Our target is an ASCH domain-containing protein from Lactiplantibacillus. The site that concerns us is largely helical, bringing together residues near the start of the chain and a stretch much farther along, with adjoining loops.

Here is the target sequence: MTTMQLIHPQWLLIKSGLKTIEIRLNDAKRQALQVGDIVNFIDLTTGQQLTTQLIDITRFASFESLLSEYTAVQVGSAPGTPVTQMVQEMLTLYSPVQVAQSGVVALQVRPLIGQ

The binder is an antibody Fv, and it starts out like this: VH: EVQLVESGGGLVQPGGSLRLSCAASGFTYDDHSDNWVRQAPGKGLEWVGEIYSKFFLGTTHYAESVKGRFTISRDDSKNSLYLQMNSLKTEDTAVYYCARLSFTIIFLGLSYLPDMPWGQGTTVTVSS VL: DIVMTQTPLSLSVTPGQPASISCKSSQSLLELNGNNALNWVLQKPGQSPQRLIYEATKRSSGVPDRFSGSGSGTDFTLKISRVEAEDVGVYYCMQEKLPHTFGQGTKLEIK

Computed backbone of the complex, before any changes:
């Protein structure tokens, strides 16, 4: 079981099923993930937990290539948000050097009922 | 331009119930939360609670002072939101306003928009 | 809950002079996106509240440019460069982390 933190709006979007793709650096923690793993998301505002199952993992060299493969809604942004805008947002969290060193990963998650 | 109109205020005894309505008119494309804010006589503003638009499945949050007693709901077919107030206390006496906070969802949070319409308020008096 | 503290609680200003209102939060309001979750709200006598400033520094629709917000983290300021008679009312800061909370209010009067 892996625990990951989310800001409140993103946590709500996964809980609702509208957001299905969580984006991270493909760092050591994410490299250790396997399809079928339980991912527990902690809401940074409320402390509430959301249990999900990891149903797919796709690795990309860049945020541009990743964000071109999914809808804005799937990745937790407003409908029709341009890829260029979403890339700029991710680059405020992760430097281009970090992206070049490890790449990025799309984690497809599904909330578990009754957990 | 969105316009909000509250209704349903009145006089009620302690322990009683009252349901407030907020009717929205005008067109909106945006995601939003609708908020109830109250003002007791001679006092400042106090946030009561919020309900998100259907994009967030109508998720609600409440101030601790009303949690368990007040319930916010929405009816999108009528473009309205409601505040169900149960177990009313004299401390709940106030003018109740509804207000709409509009935003865009981004990875790093919410990006708020320049318009924030407020209703005119409806008065609730909780007294013996 | 995040406590919002305003100073001063009352302000008397000669028309045409500047005014400044301070708001301090018990916790940082800075979000990951670089914005601060801080609003300034005005309630004119006998009227509903209206938001003046959102995200600490951005003016709401229709708000004159003599109103400006500044600050980050825990310390915020609302400035009115030239006070006019129509600016009379009570000014509140409000934070947008859950649960939302208001400051005590600052009553602005004309001298």
């Amino acid at each position: 079981m892996t625990t990951m933190q989310l800001i409140h709006p993103q946590w709500l979007l996964i809980k609702s099923g509208l957001k299905t793709i969580e984006i991270r650096l493909n760092d050591a923690k994410r490299q250790a993930l396997q399809v079928g793993d339980i991912v527990n998301f902690i809401d940074l505002t409320t402390g509430q937990q959301l249990t999900t199952q990891l149903i797919d993992i796709t690795r990309f060299a860049s945020f541009e290539s990743l964000l071109s493969e999914y809808t804005a809604v799937q990745v937790g942004s407003a409908p029709g948000t341009p890829v260029t805008q979403m890339v700029q947002e991710m680059l405020t969290l992760y430097s281009p050097v970090q992206v070049a060193q490890s790449g990025v990963v799309a984690l497809q998650v599904r909330p578990l009922i009754g957990q | 331009e969105v316009q909000l109109v509250e209704s349903g205020g009145g006089l009620v005894q302690p322990g009683g119930s009252l349901r407030l309505s907020c009717a929205a008119s005008g067109f909106t494309y945006d995601d939003h939360s609708d908020n109830w804010v109250r003002q007791a006589p001679g006092k400042g503003l106090e946030w009561v609670g919020e309900i998100y638009s259907k994009f967030f499945l109508g998720t609600t949050h409440y101030a601790e002072s009303v949690k368990g007693r007040f319930t916010i709901s929405r009816d999108d077919s009528k473009n309205s939101l409601y505040l169900q107030m149960n177990s009313l206390k004299t401390e709940d006496t106030a003018v109740y306003y509804c207000a709409r906070l509009s935003f865009t969802i981004i990875f790093l949070g919410l990006s708020y928009l320049p318009d924030m319409p407020w209703g005119q308020g409806t008065t609730v008096t909780v007294s013996s | 809950d995040i406590v919002m503290t305003q100073t001063p609680l009352s302000l008397s200003v000669t028309p045409g002079q500047p005014a400044s209102i301070s708001c301090k939060s018990s916790q940082s309001l800075l979000e990951l996106n670089g914005n601060n979750a801080l609003n300034w709200v005005l309630q004119k006598p006998g009227q509903s509240p209206q938001r003046l400033i959102y995200e600490a520094t951005k003016r709401s629709s229709g708000v004159p440019d003599r109103f400006s917000g500044s600050g980050s983290g825990t310390d915020f300021t609302l400035k009115i460069s030239r006070v006019e008679a129509e600016d009379v009312g009570v000014y509140y800061c409000m934070q947008e982390k859950l649960p939302h909370t208001f400051g005590q209010g600052t009553k602005l009067e004309i001298k």

All the structures and binding effects we discuss are predicted by computation, and none has been measured. Residues are numbered sequentially along each chain, without an antibody numbering scheme. Each mutant is made from the best design so far, which we call the template, and is compared with it.

We begin with heavy G109E, in CDR-H3, where the glycine only grazes target Ile7 and Pro9. The predicted effect is strongly negative. The mutant cannot be placed on the target with confidence, so we have no new contacts to read. Perhaps there is little room for a side chain, or the loop needs glycine's flexibility.

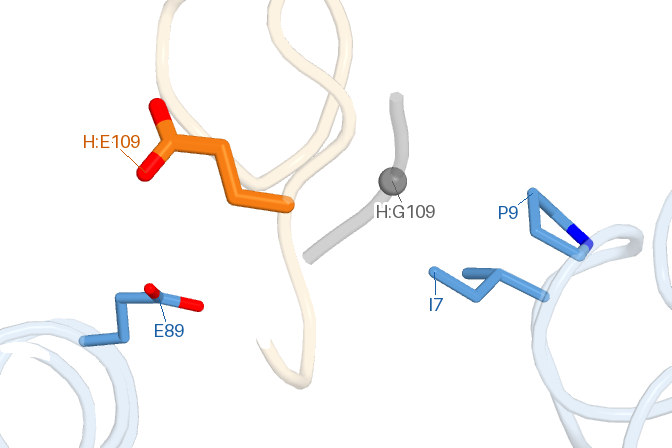
Heavy G109E is laid onto the template's pose near target Ile7, Pro9 and Glu89, with the old side chain gray, the new one orange and target residues blue. Here and below, any dashes link polar atoms that lie close in one sampled model; the text counts only contacts that most of the models share.

Now take heavy F55L, in CDR-H2, where the phenylalanine rests against target Leu13 and Leu18. Predicted binding is essentially unchanged, and we keep the template. The leucine makes no consistent contact, and the hydrogen bonds from heavy His61 to target His8 and from heavy Ile105 to target Ala78 drop out. The ring appears dispensable, though it is unclear why these losses cost so little.

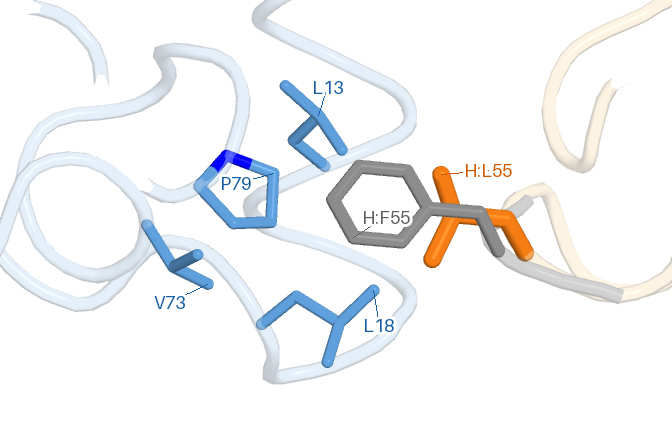
Heavy F55L is shown with target Leu13, Leu18, Val73 and Pro79.

Back in CDR-H3, heavy L108Y replaces a leucine that lies against target Leu93. This mutant is predicted to bind far more weakly. No reliable binding pose emerges. A plausible reading is that tyrosine's long, rigid ring and polar hydroxyl fit poorly where two leucines met.

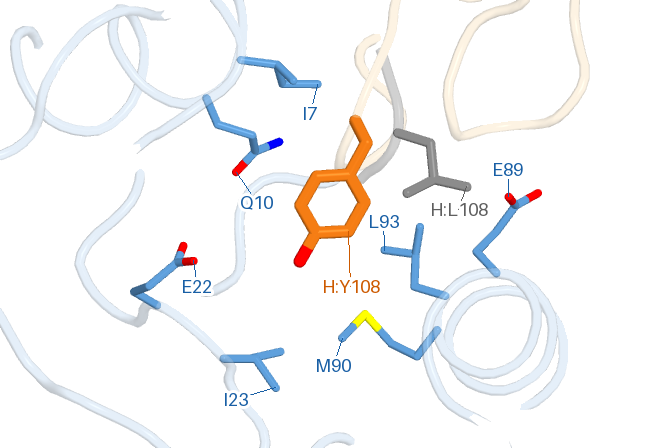
Heavy L108Y appears among target residues including Ile7, Gln10, Glu89 and Leu93.

Heavy F55T returns to the phenylalanine on target Leu13 and Leu18, this time with a small, polar, branched residue. The mutation is expected to enhance affinity greatly, and this mutant becomes the template. The threonine only skims target Leu13, Ser16 and Leu18, but heavy Phe56 now reaches target Pro9, and heavy Leu108 meets target Glu89. Threonine may let the surrounding loops settle more favorably. Simply removing the ring is unlikely to be the whole reason, since leucine does that too.

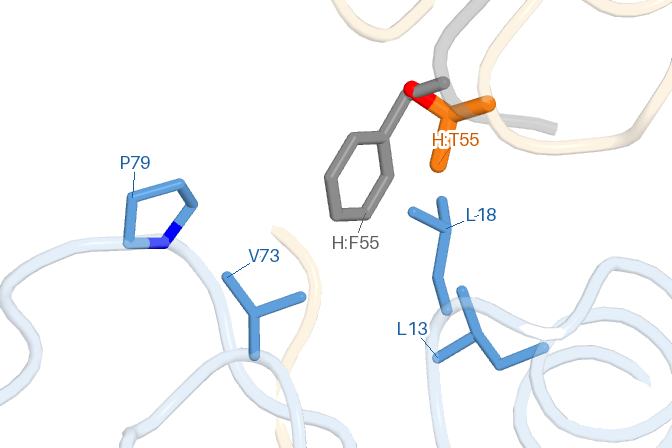
Heavy F55T is seen beside target Leu13, Leu18, Val73 and Pro79.

With heavy Thr55 in place, consider heavy I106L. In this template, the CDR-H3 isoleucine hydrogen-bonds through its backbone to target Gln10. The predicted effect is neutral, so the isoleucine stays. Leucine keeps that bond and adds packing against target Glu89. An interaction made by the main chain can presumably accommodate either of these similar side chains.

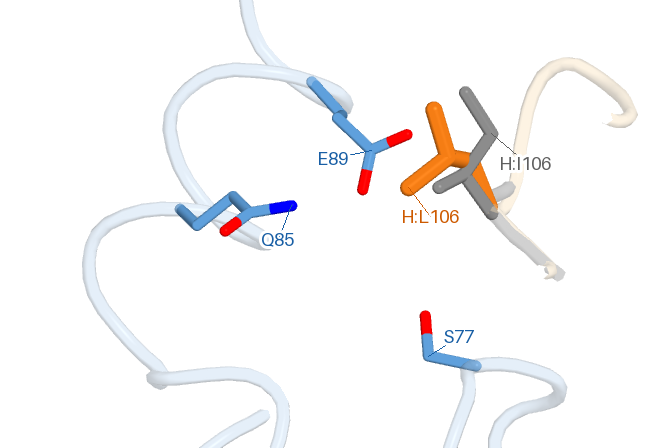
Heavy I106L is drawn with target Ser77, Gln85 and Glu89.

Next door is heavy I105Q. The isoleucine leans on target Leu13, and its backbone hydrogen-bonds to the backbone of target Ala78. Glutamine is predicted to weaken binding substantially. Yet both interactions survive. Heavy Phe56 loses target Pro9, while other packing appears, including heavy Tyr52 on target Leu12. The contacts do not explain so large a drop, though holding a polar amide against a leucine may be costly.

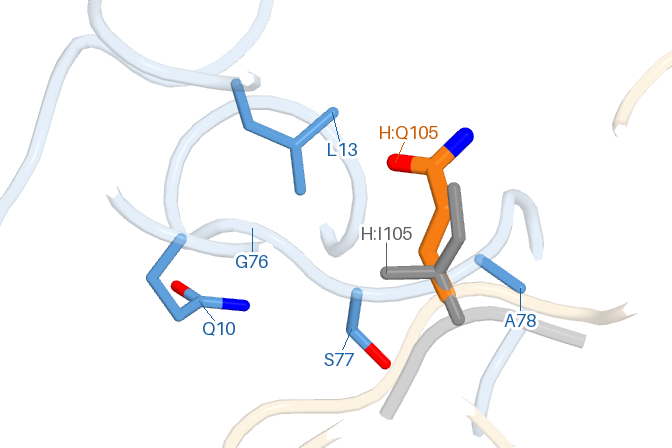
Heavy I105Q is shown with target Gln10, Leu13, Gly76, Ser77 and Ala78.

Heavy F107N changes a CDR-H3 residue whose ring nestles among target Leu67, Val75, Gly76, Met86, Glu89 and Met90, and whose backbone hydrogen-bonds to that glutamate. We see a large negative effect on predicted binding, with no trustworthy pose. This pocket is mostly hydrophobic, and asparagine is probably too small and too polar to fill it.

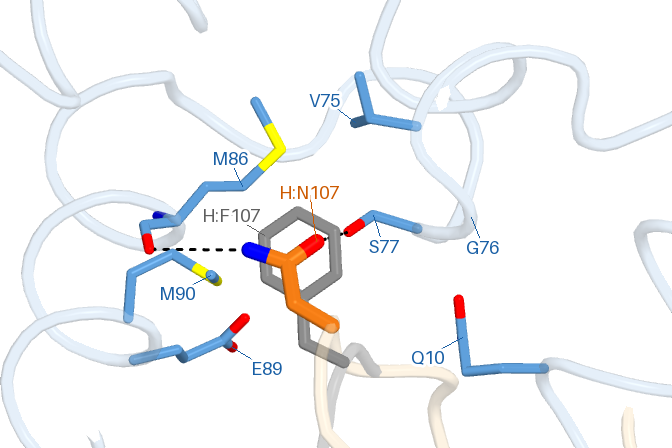
Heavy F107N appears with target residues including Val75, Met86, Glu89 and Met90.

Farther along the loop, heavy L110F enlarges a leucine that sits on target Pro9. The mutant is predicted to bind more weakly. Phenylalanine still touches the proline, and heavy Tyr52 gains a hydrogen bond to target His8. However, heavy Phe56 loses target Pro9, and heavy Leu57 loses target Lys15. The larger ring may be nudging CDR-H2 into a less favorable position.

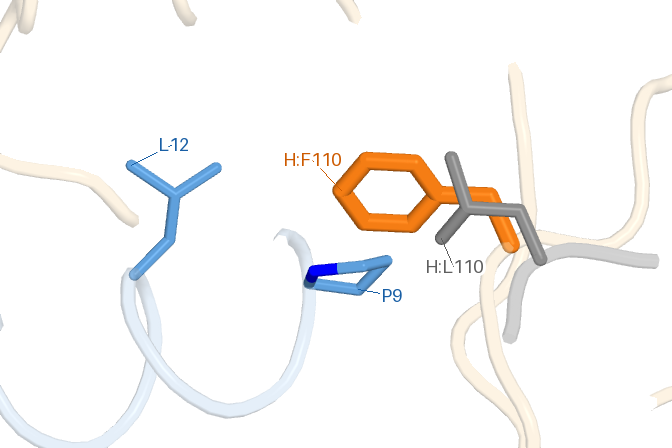
Heavy L110F is pictured beside target Pro9 and Leu12.

What about heavy L110H, which offers target Pro9 a different ring in place of the same leucine? It is expected to reduce affinity sharply, and the binding geometry becomes uncertain. Taken together, these mutants suggest that a ring fits less well than leucine here, and that polarity adds a further penalty.

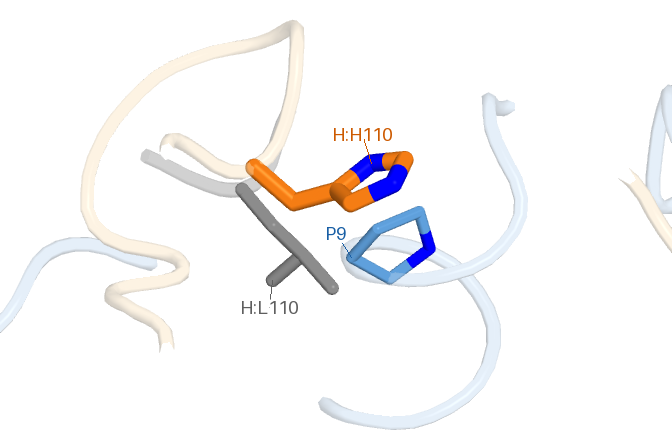
Heavy L110H is overlaid on the template's pose next to target Pro9.

In CDR-H2, heavy L57T replaces a leucine lying along target Lys15 and Ser16. This mutation is predicted to weaken binding greatly, and it leaves no dependable pose. Even polar residues offer carbon surfaces for packing, and threonine may be too short to reach them. Notice how differently threonine fares at heavy positions 55 and 57.

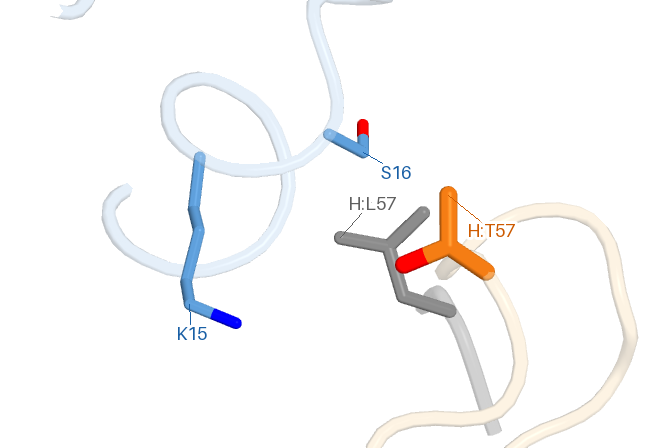
Heavy L57T is shown alongside target Lys15 and Ser16.

Heavy F107D takes us back to the ring surrounded by target Val75, Met86, Glu89, Met90 and their neighbors. The prediction is much weaker binding. We get no convincing arrangement of the complex, but the chemistry suggests a reason. Aspartate would have to shed water to enter a greasy pocket, and it would bring its negative charge close to target Glu89.

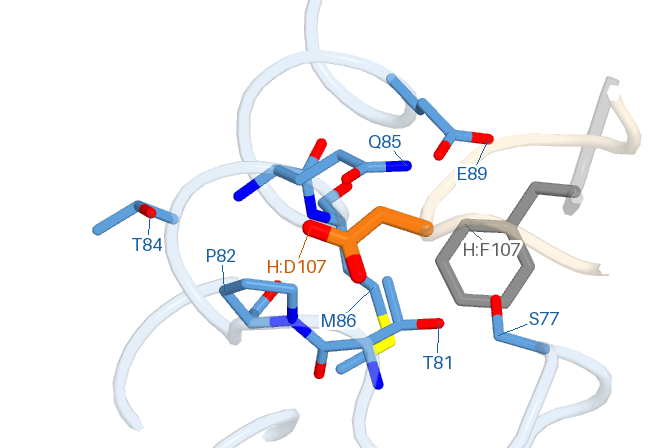
Heavy F107D is laid onto the template's pose near target Ser77, Gln85, Met86 and Glu89.

Then comes heavy L108H, at a leucine that now touches both target Glu89 and Leu93. Histidine is expected to reduce affinity by a wide margin. It keeps the contact with target Leu93 but loses the glutamate, and the backbone bond between heavy Ile105 and target Ala78 disappears. As with tyrosine, a flat ring with polar atoms seems a poor substitute for leucine's branched hydrocarbon.

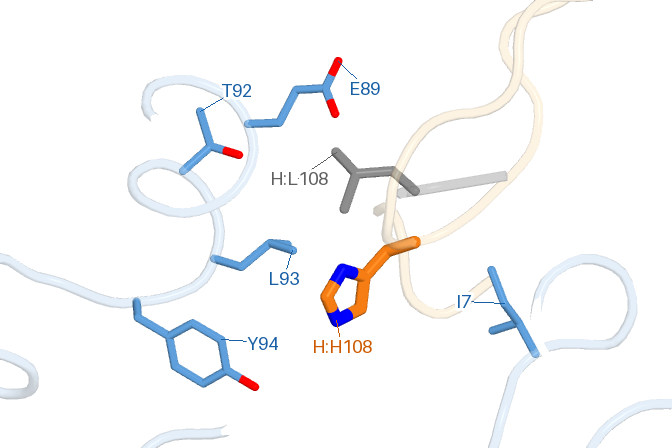
Heavy L108H is drawn with target Ile7, Glu89, Thr92, Leu93 and Tyr94.

Heavy F107L puts an aliphatic side chain where the ring contacts target Leu67, Val75, Gly76, Met86, Glu89 and Met90. This mutant is predicted to bind more tightly, and it becomes the template, carrying heavy F55T with it. Leucine packs against target Val75, Met86 and Met90. Its backbone keeps the hydrogen bond to target Glu89 and adds bonds to target Gln10 and Ser77. It probably preserves the hydrophobic filling that asparagine and aspartate cannot supply, while letting the main chain sit more comfortably.

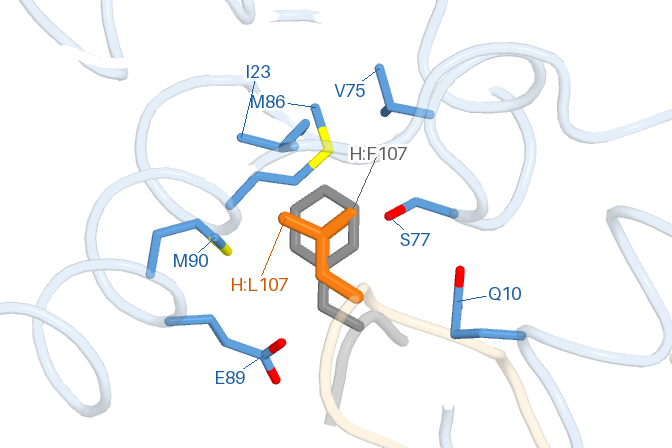
Heavy F107L appears with target residues including Gln10, Val75, Ser77, Met86, Glu89 and Met90.

On that background we have heavy F56R. This CDR-H2 phenylalanine covers target Pro9, Leu12 and Leu13, on one face of a helix. The predicted effect is large and negative, and the antibody finds no well-defined placement. Arginine likely suffers because this nonpolar patch offers nothing to offset its charge.

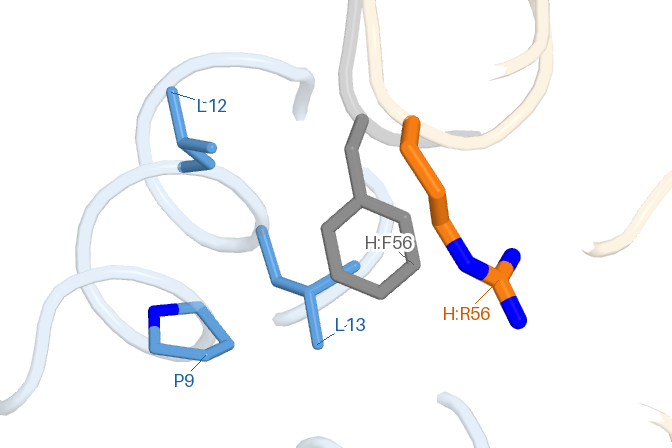
Heavy F56R is superimposed on the template's pose beside target Pro9, Leu12 and Leu13.

Heavy L107T changes the leucine now held among target Val75, Met86 and Met90. Binding is predicted to be far weaker, with no pose reliable enough to inspect. So the gain from phenylalanine to leucine does not extend to every smaller residue. The pocket appears to need more hydrophobic bulk than threonine provides.

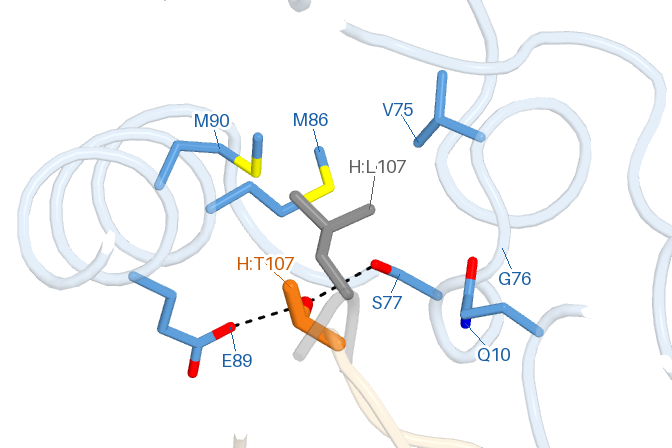
Heavy L107T is shown with target residues including Val75, Met86, Glu89 and Met90.

Heavy G109K adds a long, positively charged side chain where glycine just brushes target Ile7. It is predicted to weaken binding severely. The lysine packs against target Glu89 and hydrogen-bonds to it through the backbone, but heavy Leu107 and Leu108 lose their own backbone bonds to that glutamate. Since both charges fare poorly at this position, the likelier problem is that a bulky side chain disturbs the loop.

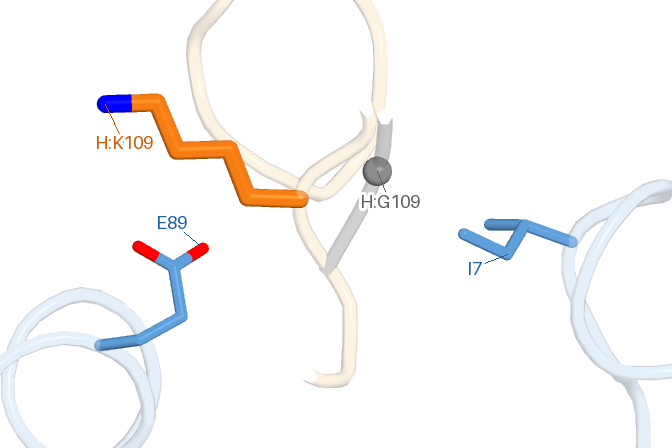
Heavy G109K is pictured with target Ile7 and Glu89.

Heavy F56L exchanges the ring over target Pro9, Leu12 and Leu13 for a leucine. The predicted effect is positive, and we carry the mutation forward. Leucine gives up the proline but stays against both target leucines, while heavy Ile106 gains a backbone hydrogen bond to target Gln10. Unlike arginine, it keeps the patch nonpolar, and its smaller size may help CDR-H3 settle alongside.

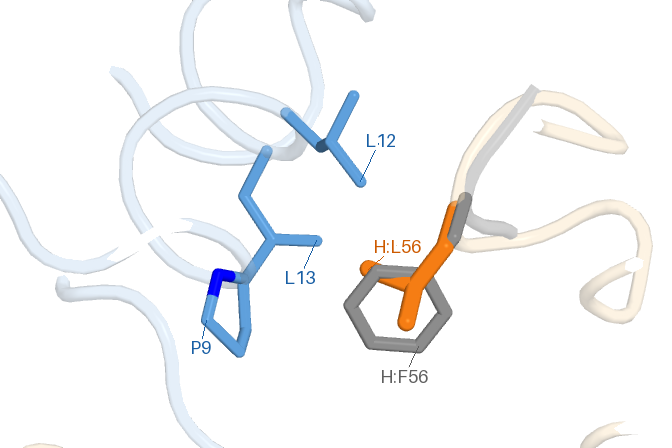
Heavy F56L is seen against target Pro9, Leu12 and Leu13.

That makes the best design of the series the one with heavy F55T, F56L and F107L and an unchanged light chain. It is predicted to bind far more tightly than the starting design, and its interface is modelled with confidence.

Here is its sequence: VH: EVQLVESGGGLVQPGGSLRLSCAASGFTYDDHSDNWVRQAPGKGLEWVGEIYSKTLLGTTHYAESVKGRFTISRDDSKNSLYLQMNSLKTEDTAVYYCARLSFTIILLGLSYLPDMPWGQGTTVTVSS VL: DIVMTQTPLSLSVTPGQPASISCKSSQSLLELNGNNALNWVLQKPGQSPQRLIYEATKRSSGVPDRFSGSGSGTDFTLKISRVEAEDVGVYYCMQEKLPHTFGQGTKLEIK

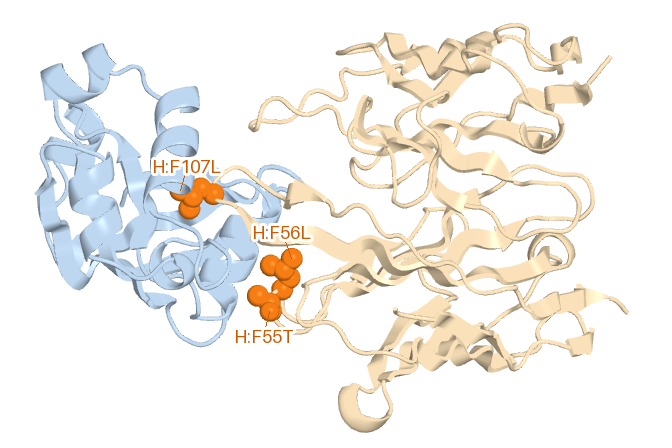
The whole final complex shows the target in pale blue and the binder in pale orange, with side chains that differ from the start as orange spheres.

So what does this target want from a binder? The predictions favor a CDR-H3 that combines aliphatic packing with backbone hydrogen bonds to target Gln10, Ala78 and Glu89. At its center, heavy position 107 needs a substantial hydrophobic residue for target Val75, Met86 and Met90, with leucine ahead of phenylalanine. Around it, the favored heavy residues are Ile105 against target Leu13, isoleucine or leucine at 106, Leu108 against target Glu89 and Leu93, glycine at 109, and Leu110 against target Pro9.

In CDR-H2, the predictions favor threonine at the lightly engaged heavy position 55, heavy Leu56 on target Leu12 and Leu13, and heavy Leu57 along target Lys15 and Ser16. Heavy Tyr52, Thr59 and His61 and light Leu32 and Leu98 complete the modelled interface, though no mutant tests them.

The predictions argue against polar or charged replacements at the hydrophobic packing positions, rings at heavy 108 and 110, and long, charged side chains at heavy 109. Where a side chain presses on this target, they generally favor one that is medium-sized, branched and nonpolar.